# Changing an antibody Fv against a polymerase nucleotidyl transferase domain-containing protein

The starting design was an antibody Fv directed at a polymerase nucleotidyl transferase domain-containing protein. All structures were modeled, and the effects on binding are computed estimates that no experiment has tested.

Target: MRPSEVLEKNREAIREATKRFNAANPRVFGSVARGEDRPDSDLDILVDALPGTTLFDLGGLLEELTDIMRGTEIHLLTPGDFPERVRVKVLQEAKPV

Starting design: VH: EVQLVESGGGLVQPGGSLRLSCAASGYTGSFNLINWVRQAPGKGLEWVGRINLNSGDTQYSGKFKGRFTISADTSKNTAYLQMNSLRAEDTAVYYCARMEYDRGLTLKVWGQGTLVTVSS VL: DIQMTQSPSSLSASVGDRVTITCRSSQSLLRSNGVNVLEWYQQKPGKAPKLLIYKASTLQSGVPSRFSGSGSGTDFTLTISSLQPEDFATYYCFQIRDDILTFGQGTKVEIK

Modelled complex:
């Protein structure tokens, strides 16, 4: 199953998990956002940390998303996890979950 | 797979300076966090601090705040530990470890360590 | 920084013994989501530490089932149900509650 299809089946679960772990604004980027994903592609998810969000909160979110979408490799990042030289481009290509 | 290699250890006189490197190779997916951990001979582990290799954001143990500086070169996927005004108690093996978010924010990938000896 | 105190500092045991190591934190490691943010590491001489247990009680993949973790809040326990020759090592607890992380001082398990 392609990550784009896995995303479609799980959009609401992703939104709810994002809230539960003190994050916001879940988006996809990379091959899924460009419509170029293949069955072995990653699902690249971008979130904003809210005030007071810890590394443990984000690690917990990644763990839950991985469990929800078992069989698909999940990458979870924030804008701050990108080098400045690529951050703008990633933010421009990102599409809301 | 992710691999970490420390370098830059050696013998230095008290008051001297030394910069350690931690080169990361292999893919690093979510959150690119490198931690420095040291261990004096016959002693326990001490967490020194960490850096996000991509953003340059750092955190330090209160013990080392102001004494050591952690930095990164994102183009080389390398973290550094700059140590100044070294003292005998800074003699230790210095490890770097990548923090893995899979299953709860763990130090799963470690380098082999580099020995720093501060001796007159 | 959160202080982590292990007990005992060292112990001697024979193969087959049940071994118990405790770790006490100066602040609760129980997050509001019900997870204890406490880990256990094993270190053999000349080697980097190895993860055994995370979230206080979850066994890392590939770690023998004779290892178990328990406890909540400020008091935690690592148990080895039947000590094997390869288990003679130093064990550390490690807390990840906030941005500043700390190890316990270690517990050395020696052959009797």

Numbering runs sequentially along each chain. Binder residues are marked VH or VL, and unmarked residues belong to the target.

The Fv sat across a helical stretch and a neighboring strand. VH L33, R50, Y101 and L105 gathered around L55, while VH L105 and VL R31, V35, V37 and I96 surrounded F56. VH F31 lay against L58, L76, L77 and D81, and VH S30 and N52 hydrogen-bonded to the L76 backbone and D81, respectively. Salt bridges joined VL R31 to D57, and both VH R103 and VL K55 to E63. This design was the first reference, the best so far, on which each round built.

Round 1. The changes were Y to H at VH position 27, which had no steady contact, and S to D at VH position 30, which hydrogen-bonded to the L76 backbone. Introducing them decreased the predicted affinity, and the reference stayed. No reliable pose emerged. A carboxylate may have been unwelcome beside a greasy strand, though the histidine could also have contributed.

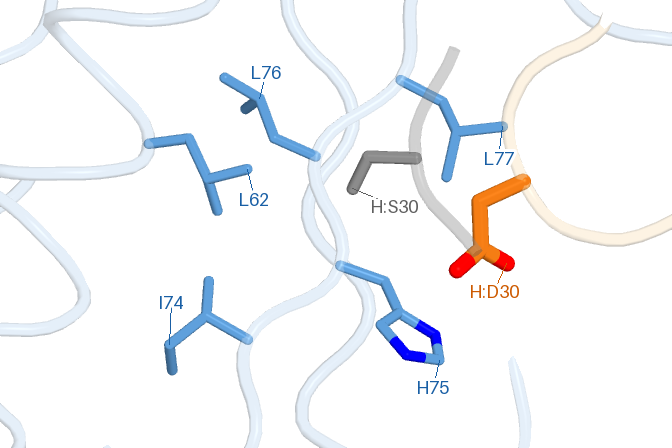
S to D at VH position 30 near L62, I74, H75, L76 and L77, with the old side chain gray, the new one orange and target residues blue. Dashes in these pictures mark polar contacts in a single prediction; the text counts only contacts that most of the models share.

Round 2. This round changed S to Y at VH position 30, beside L76, and L to Y at VH position 105, which touched L55 and F56. The binder was a comparable predicted hit and was not kept. The pose shifted, with VH Y30 against L77 and F82, and VH Y105 against L55 and G59. New contacts, including a hydrogen bond from VH Y101 to the L76 backbone, apparently offset those lost by VH S30, VH F31 and VL V35.

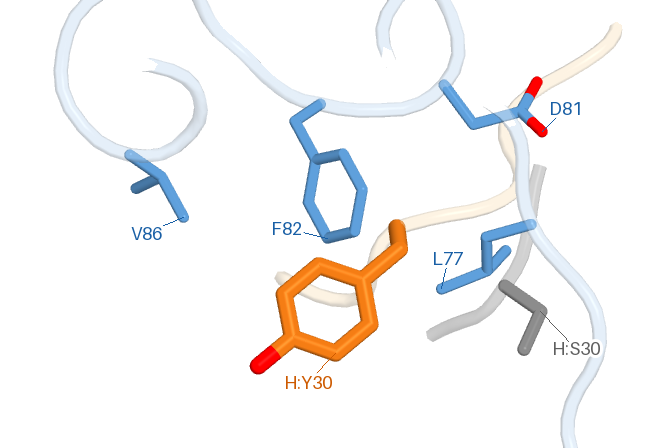
S to Y at VH position 30 near L77, D81, F82 and V86, with the old binder laid onto the new pose.

Round 3. Y to F at VH position 101, which touched L55 and G59, came with I to N at VL position 96, which touched F56. The complex was predicted to form about as readily, so the reference stood. VH F101 met G59 and L62, while VL N96 only grazed F56. VL D99 gained contact with T54 and a hydrogen bond to the L55 backbone, perhaps compensating.

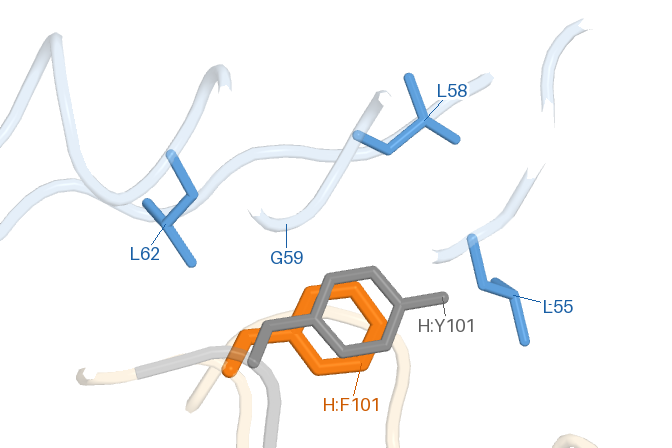
Y to F at VH position 101 near L55, L58, G59 and L62.

Round 4. Y to S at VH position 101, over L55 and G59, was paired with G to D at VH position 104, which brushed E63. Carrying these, the binder was impaired in predicted binding and was set aside. Its placement was uncertain. Losing a ring over the helix and putting an acid near E63 were both plausible causes.

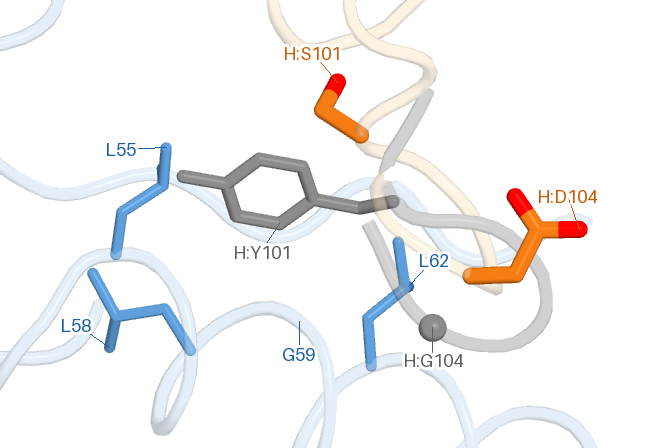
Y to S at VH position 101 and G to D at VH position 104, with L55, L58, G59 and L62.

Round 5. The changes were F to K at VH position 31, which touched L58, L76, L77 and D81, and N to H at VH position 52, which hydrogen-bonded to D81. They were a setback for predicted binding and were dropped. The model found no dependable pose. Lysine probably suited the leucine patch poorly, and histidine may have disturbed the hydrogen bond.

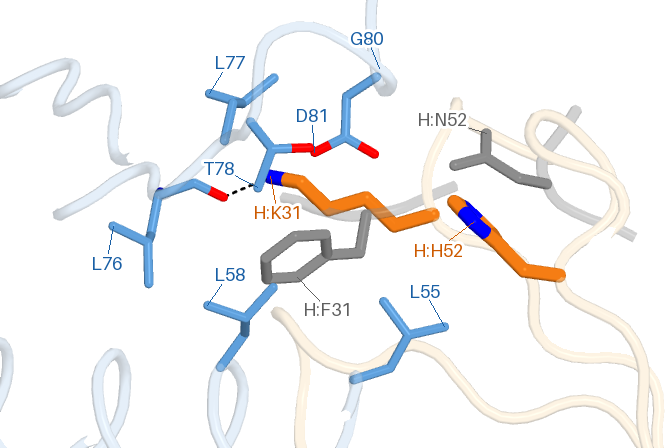
F to K at VH position 31 and N to H at VH position 52, with L55, L58, L76, L77, T78, G80 and D81.

Round 6. R to K at VL position 31 came with V to A at VL position 37. Both old residues touched F56, and the arginine formed a salt bridge with D57. Introducing the pair increased the predicted affinity, making this the reference. VL K31 and A37 kept those same contacts, which therefore did not explain the gain.

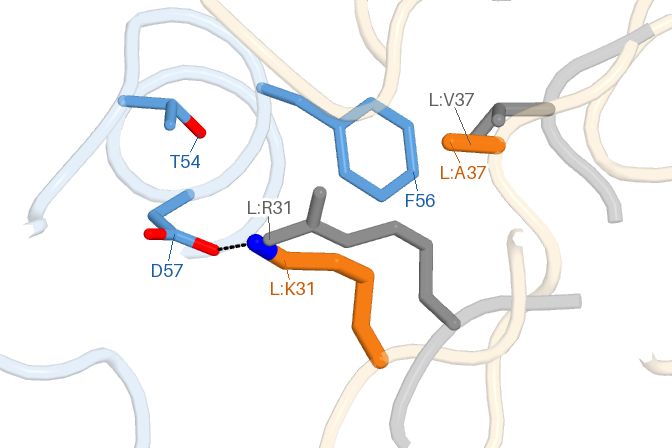
R to K at VL position 31 and V to A at VL position 37, with T54, F56 and D57.

Round 7. This round changed S to E at VH position 30 and D to S at VL position 99. In the reference, these residues hydrogen-bonded to the backbones of L76 and L55, respectively. The binder was a far weaker predicted hit and was discarded. No pose could be trusted. Both backbone bonds had been put at risk, and an acid at VH position 30 again accompanied a loss.

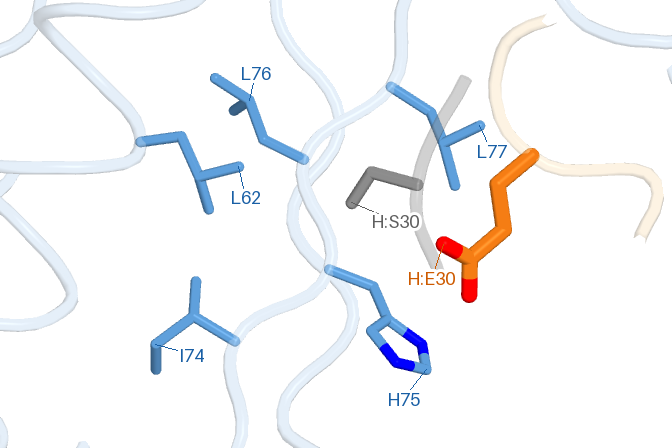
S to E at VH position 30 near L62, I74, H75, L76 and L77.

Round 8. Y to F at VH position 101, now touching L62, was combined with D to G at VH position 102, which skimmed E63. The complex was predicted to form more readily, and this became the reference. VH F101 spread across L55, L58, G59 and L62, while VH G102 lightly touched G59 and L62. Removing an acid near E63, or loosening the loop, may have helped the ring settle.

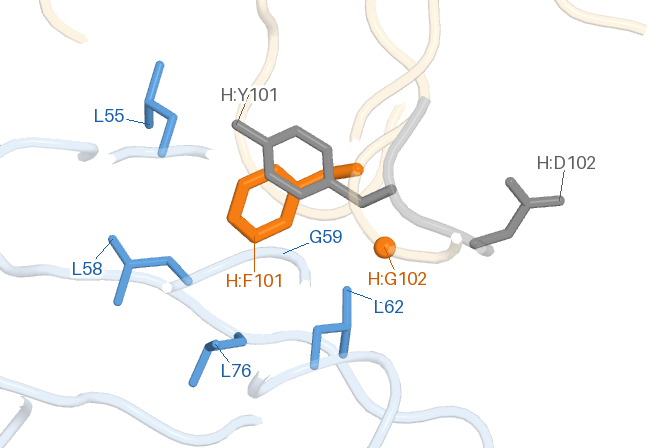
Y to F at VH position 101 and D to G at VH position 102, with L55, L58, G59, L62 and L76.

Round 9. The changes were G to F at VH position 29, which grazed H75, and D to S at VH position 57, which grazed G80. Carrying both, the binder was improved in predicted binding and became the reference. VH F29 lay against H75 and L77, VH F31 gained L55, and VH S57 made no steady contact. The ring plausibly covered more of the strand, although shedding an acid near D81 might also have helped.

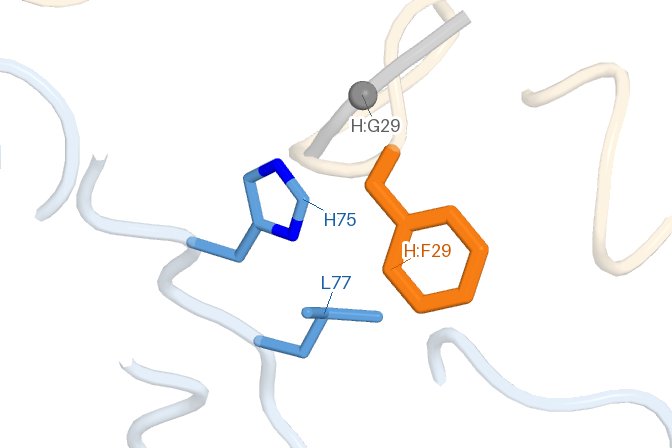
G to F at VH position 29 near H75 and L77.

Round 10. Two earlier changes were reversed: F to G at VH position 29, against H75 and L77, and G to D at VH position 102, lightly touching G59, L62 and E63. This was a setback for predicted binding, so the reference stayed. VH G29 only brushed H75, and VH D102 had no steady contact. At least one of the reversed changes therefore seemed useful.

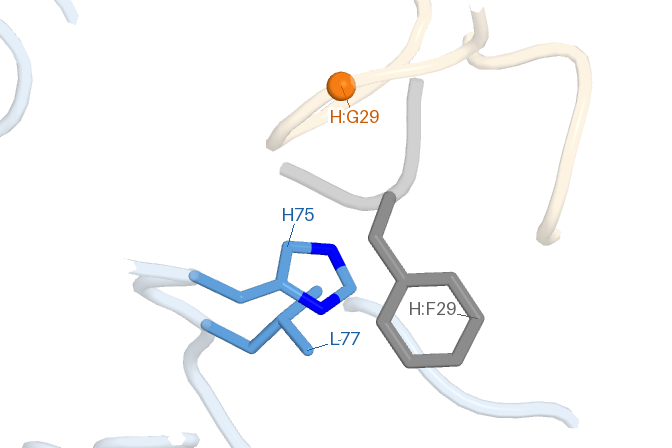
F to G at VH position 29 near H75 and L77.

Round 11. K to Y at VL position 31, which touched F56 and paired with D57, came with I to L at VL position 100, which had no steady contact. Introducing them increased the predicted affinity, and both were carried forward. VL Y31 touched F21, F56 and D57 and hydrogen-bonded to D57, although VL V35 lost F56. With VL L100 still off the interface, the likelier explanation was that tyrosine added aromatic contact while still partnering the acid.

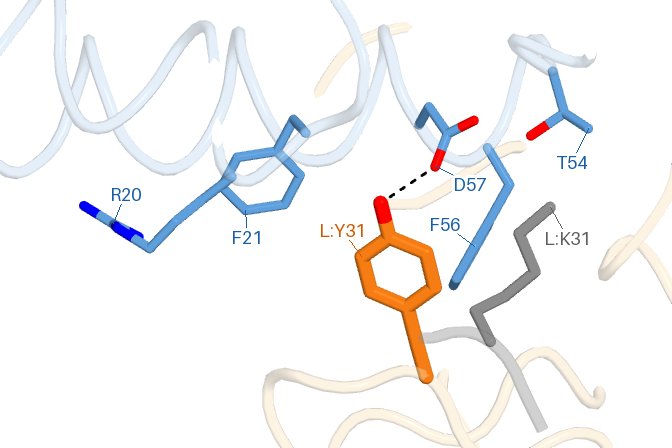
K to Y at VL position 31 near R20, F21, T54, F56 and D57.

Round 12. The changes were N to R at VH position 54, which lightly touched D81, F82 and P83, and A to K at VL position 37, against F56. The binder was a much weaker predicted hit and was dropped. It had no well-defined pose. A long, charged lysine may have crowded F56, but the arginine could not be cleared of blame.

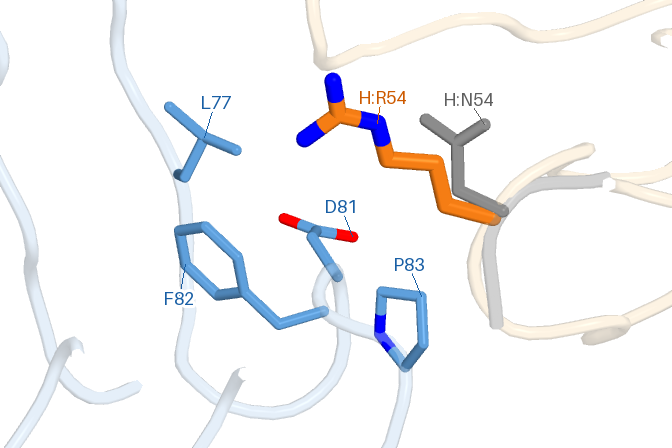
N to R at VH position 54 near L77, D81, F82 and P83.

Round 13. G to S at VH position 102, skimming G59, L62 and E63, accompanied G to W at VH position 104, skimming E63. The complex was predicted to form far less readily, and the reference stood. VH W104 touched F56, G59, G60 and E63, and VH L105 gained G59. However, VH S102 made no steady contact, and VH F29 lost a contact with the target's F29. The added contacts did not account for the result; the loop may have needed glycine's flexibility.

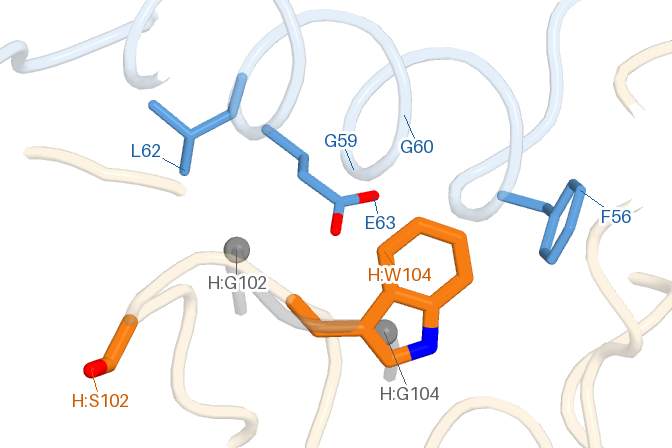
G to W at VH position 104 and G to S at VH position 102, with F56, G59, G60, L62 and E63.

Round 14. This round changed F to G at VH position 29, which touched the target's F29, H75 and L77, and L to P at VH position 33, against L55. Carrying these, the binder was severely impaired in predicted binding and was set aside. VH G29 had no steady contact, and VH P33 only grazed L55. Two hydrophobic contacts had faded, and proline may also have distorted the backbone.

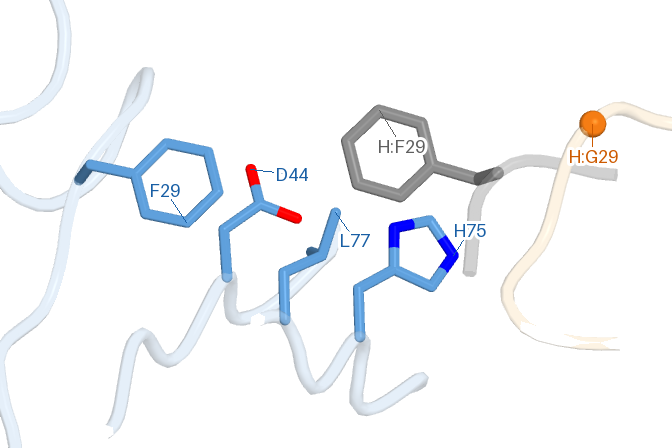
F to G at VH position 29 near the target's F29, D44, H75 and L77.

Round 15. The only change was R to L at VL position 97, which touched F56. It was an improvement for predicted binding and gave a new reference. VL L97 merely brushed T54 and F56, and VH F101 lost L58 and L62. The gain belonged to this change, but the contacts did not explain it. Removing a charge beside a hydrophobic patch was one possibility.

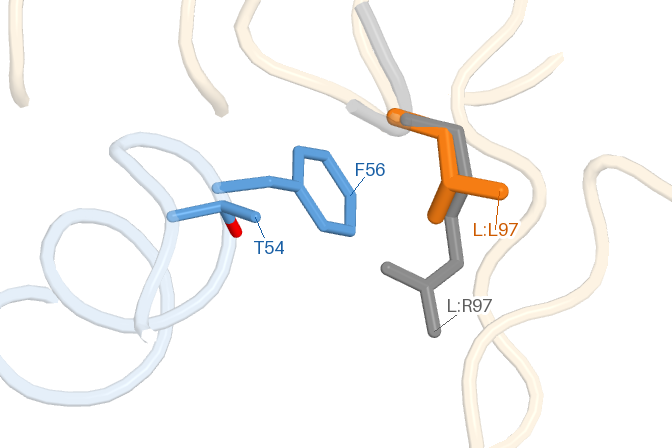
R to L at VL position 97 near T54 and F56.

Round 16. F to L at VH position 31, against L58, L76, L77 and D81, came with S to T at VH position 55, which touched D81 and hydrogen-bonded to the G80 backbone. Introducing them sharply decreased the predicted affinity, and neither was kept. VH L31 retained only D81, and VH T55 touched D81 and F82 without the hydrogen bond. VH S30 also lost its bond to L76. These losses probably outweighed a new contact between VL N33 and F21.

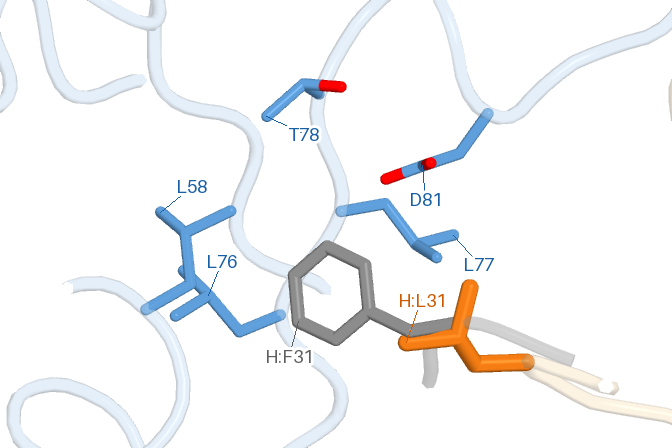
F to L at VH position 31 near L58, L76, L77, T78 and D81.

Round 17. F to L at VH position 31, on the same patch, was now paired with G to A at VH position 104, which brushed E63. The binder was a weaker predicted hit, leaving the reference in place. VH L31 again kept only D81, and VH A104 had no steady contact. VH F101 gained L62 and VL N33 gained F21, but VH F29 lost H75 and VH S30 lost its hydrogen bond. The recurring losses suggested that the ring at VH position 31 helped seat its loop on the strand.

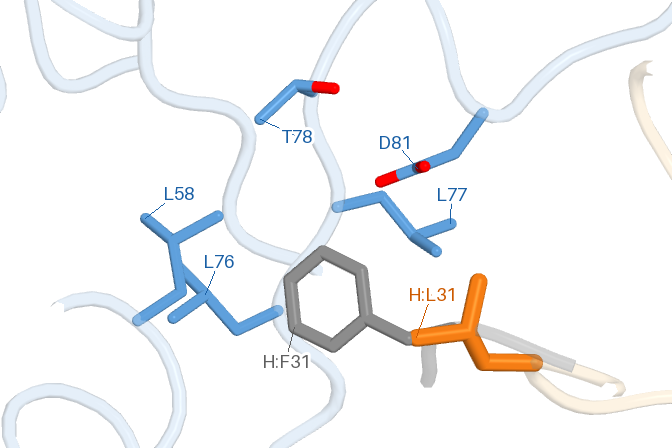
F to L at VH position 31, with L58, L76, L77, T78 and D81.

Round 18. The changes were S to G at VH position 30, hydrogen-bonded to the L76 backbone, and Y to N at VL position 31, which touched F21 and F56 and hydrogen-bonded to D57. The complex was predicted to form less readily, so both were dropped. VH G30 only skimmed L77, VL N31 kept just F56, and VH S55 lost contact with D81. VL N33 reached F21 and the R20 backbone, and VL V35 regained F56, but these gains apparently could not replace the lost ring and hydrogen bonds.

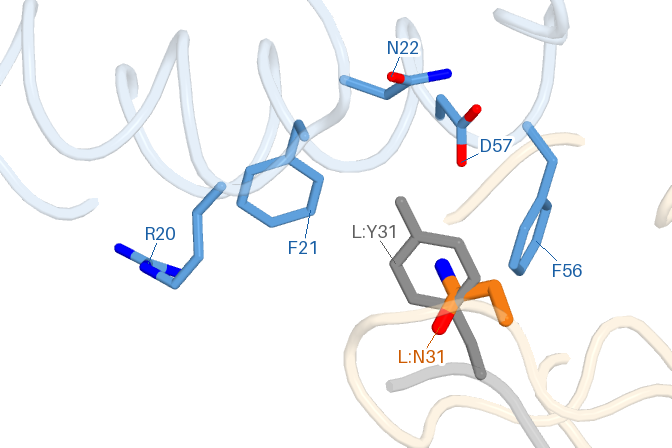
Y to N at VL position 31 near R20, F21, N22, F56 and D57.

The best design overall came from round 15. It had a confidently modeled interface and was predicted to bind far better than the start. It carried VH F29, S57, F101 and G102, and VL Y31, A37, L97 and L100.

Final design: VH: EVQLVESGGGLVQPGGSLRLSCAASGYTFSFNLINWVRQAPGKGLEWVGRINLNSGSTQYSGKFKGRFTISADTSKNTAYLQMNSLRAEDTAVYYCARMEFGRGLTLKVWGQGTLVTVSS VL: DIQMTQSPSSLSASVGDRVTITCRSSQSLLYSNGVNALEWYQQKPGKAPKLLIYKASTLQSGVPSRFSGSGSGTDFTLTISSLQPEDFATYYCFQILDDLLTFGQGTKVEIK

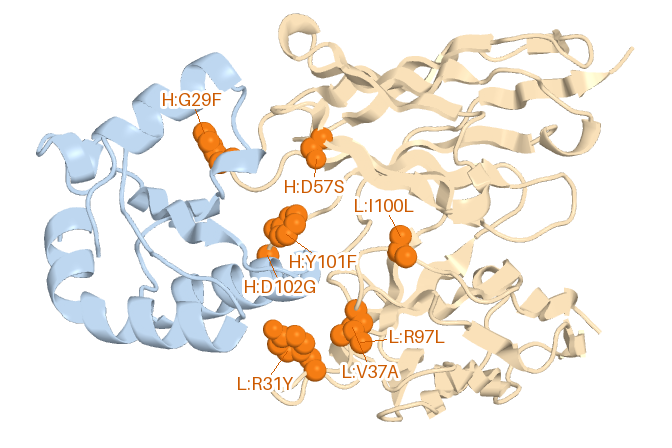
The whole final complex, with the target pale blue, the binder pale orange and side chains that differ from the start as orange spheres.

The predictions favor a binder that covers L55 and F56 with largely nonpolar side chains: VH L33, M99 and L105, and VL I96, with a small residue at VL position 37 and leucine rather than arginine at VL position 97. They favor aromatic rings at VH position 31 for L58, L76 and L77, VH position 29 for H75, and VH position 101 over G59. Tyrosine at VL position 31 serves F21, F56 and D57 together.

Around this core, the models favor short hydrogen-bonding residues: VH S30, VH S55 and VL D99 for the backbones of L76, G80 and L55, and VH N52 for D81. Positive charges at VH R103 and VL K55 meet E63, with the arginine also reaching D67, though it lies near the like-charged R70.

Because most changes came in pairs, the cautions are tentative. The predictions argue against acids at VH position 30, lysine or leucine at VH position 31, lysine at VL position 37, proline at VH position 33, and replacing the glycines at VH positions 102 and 104.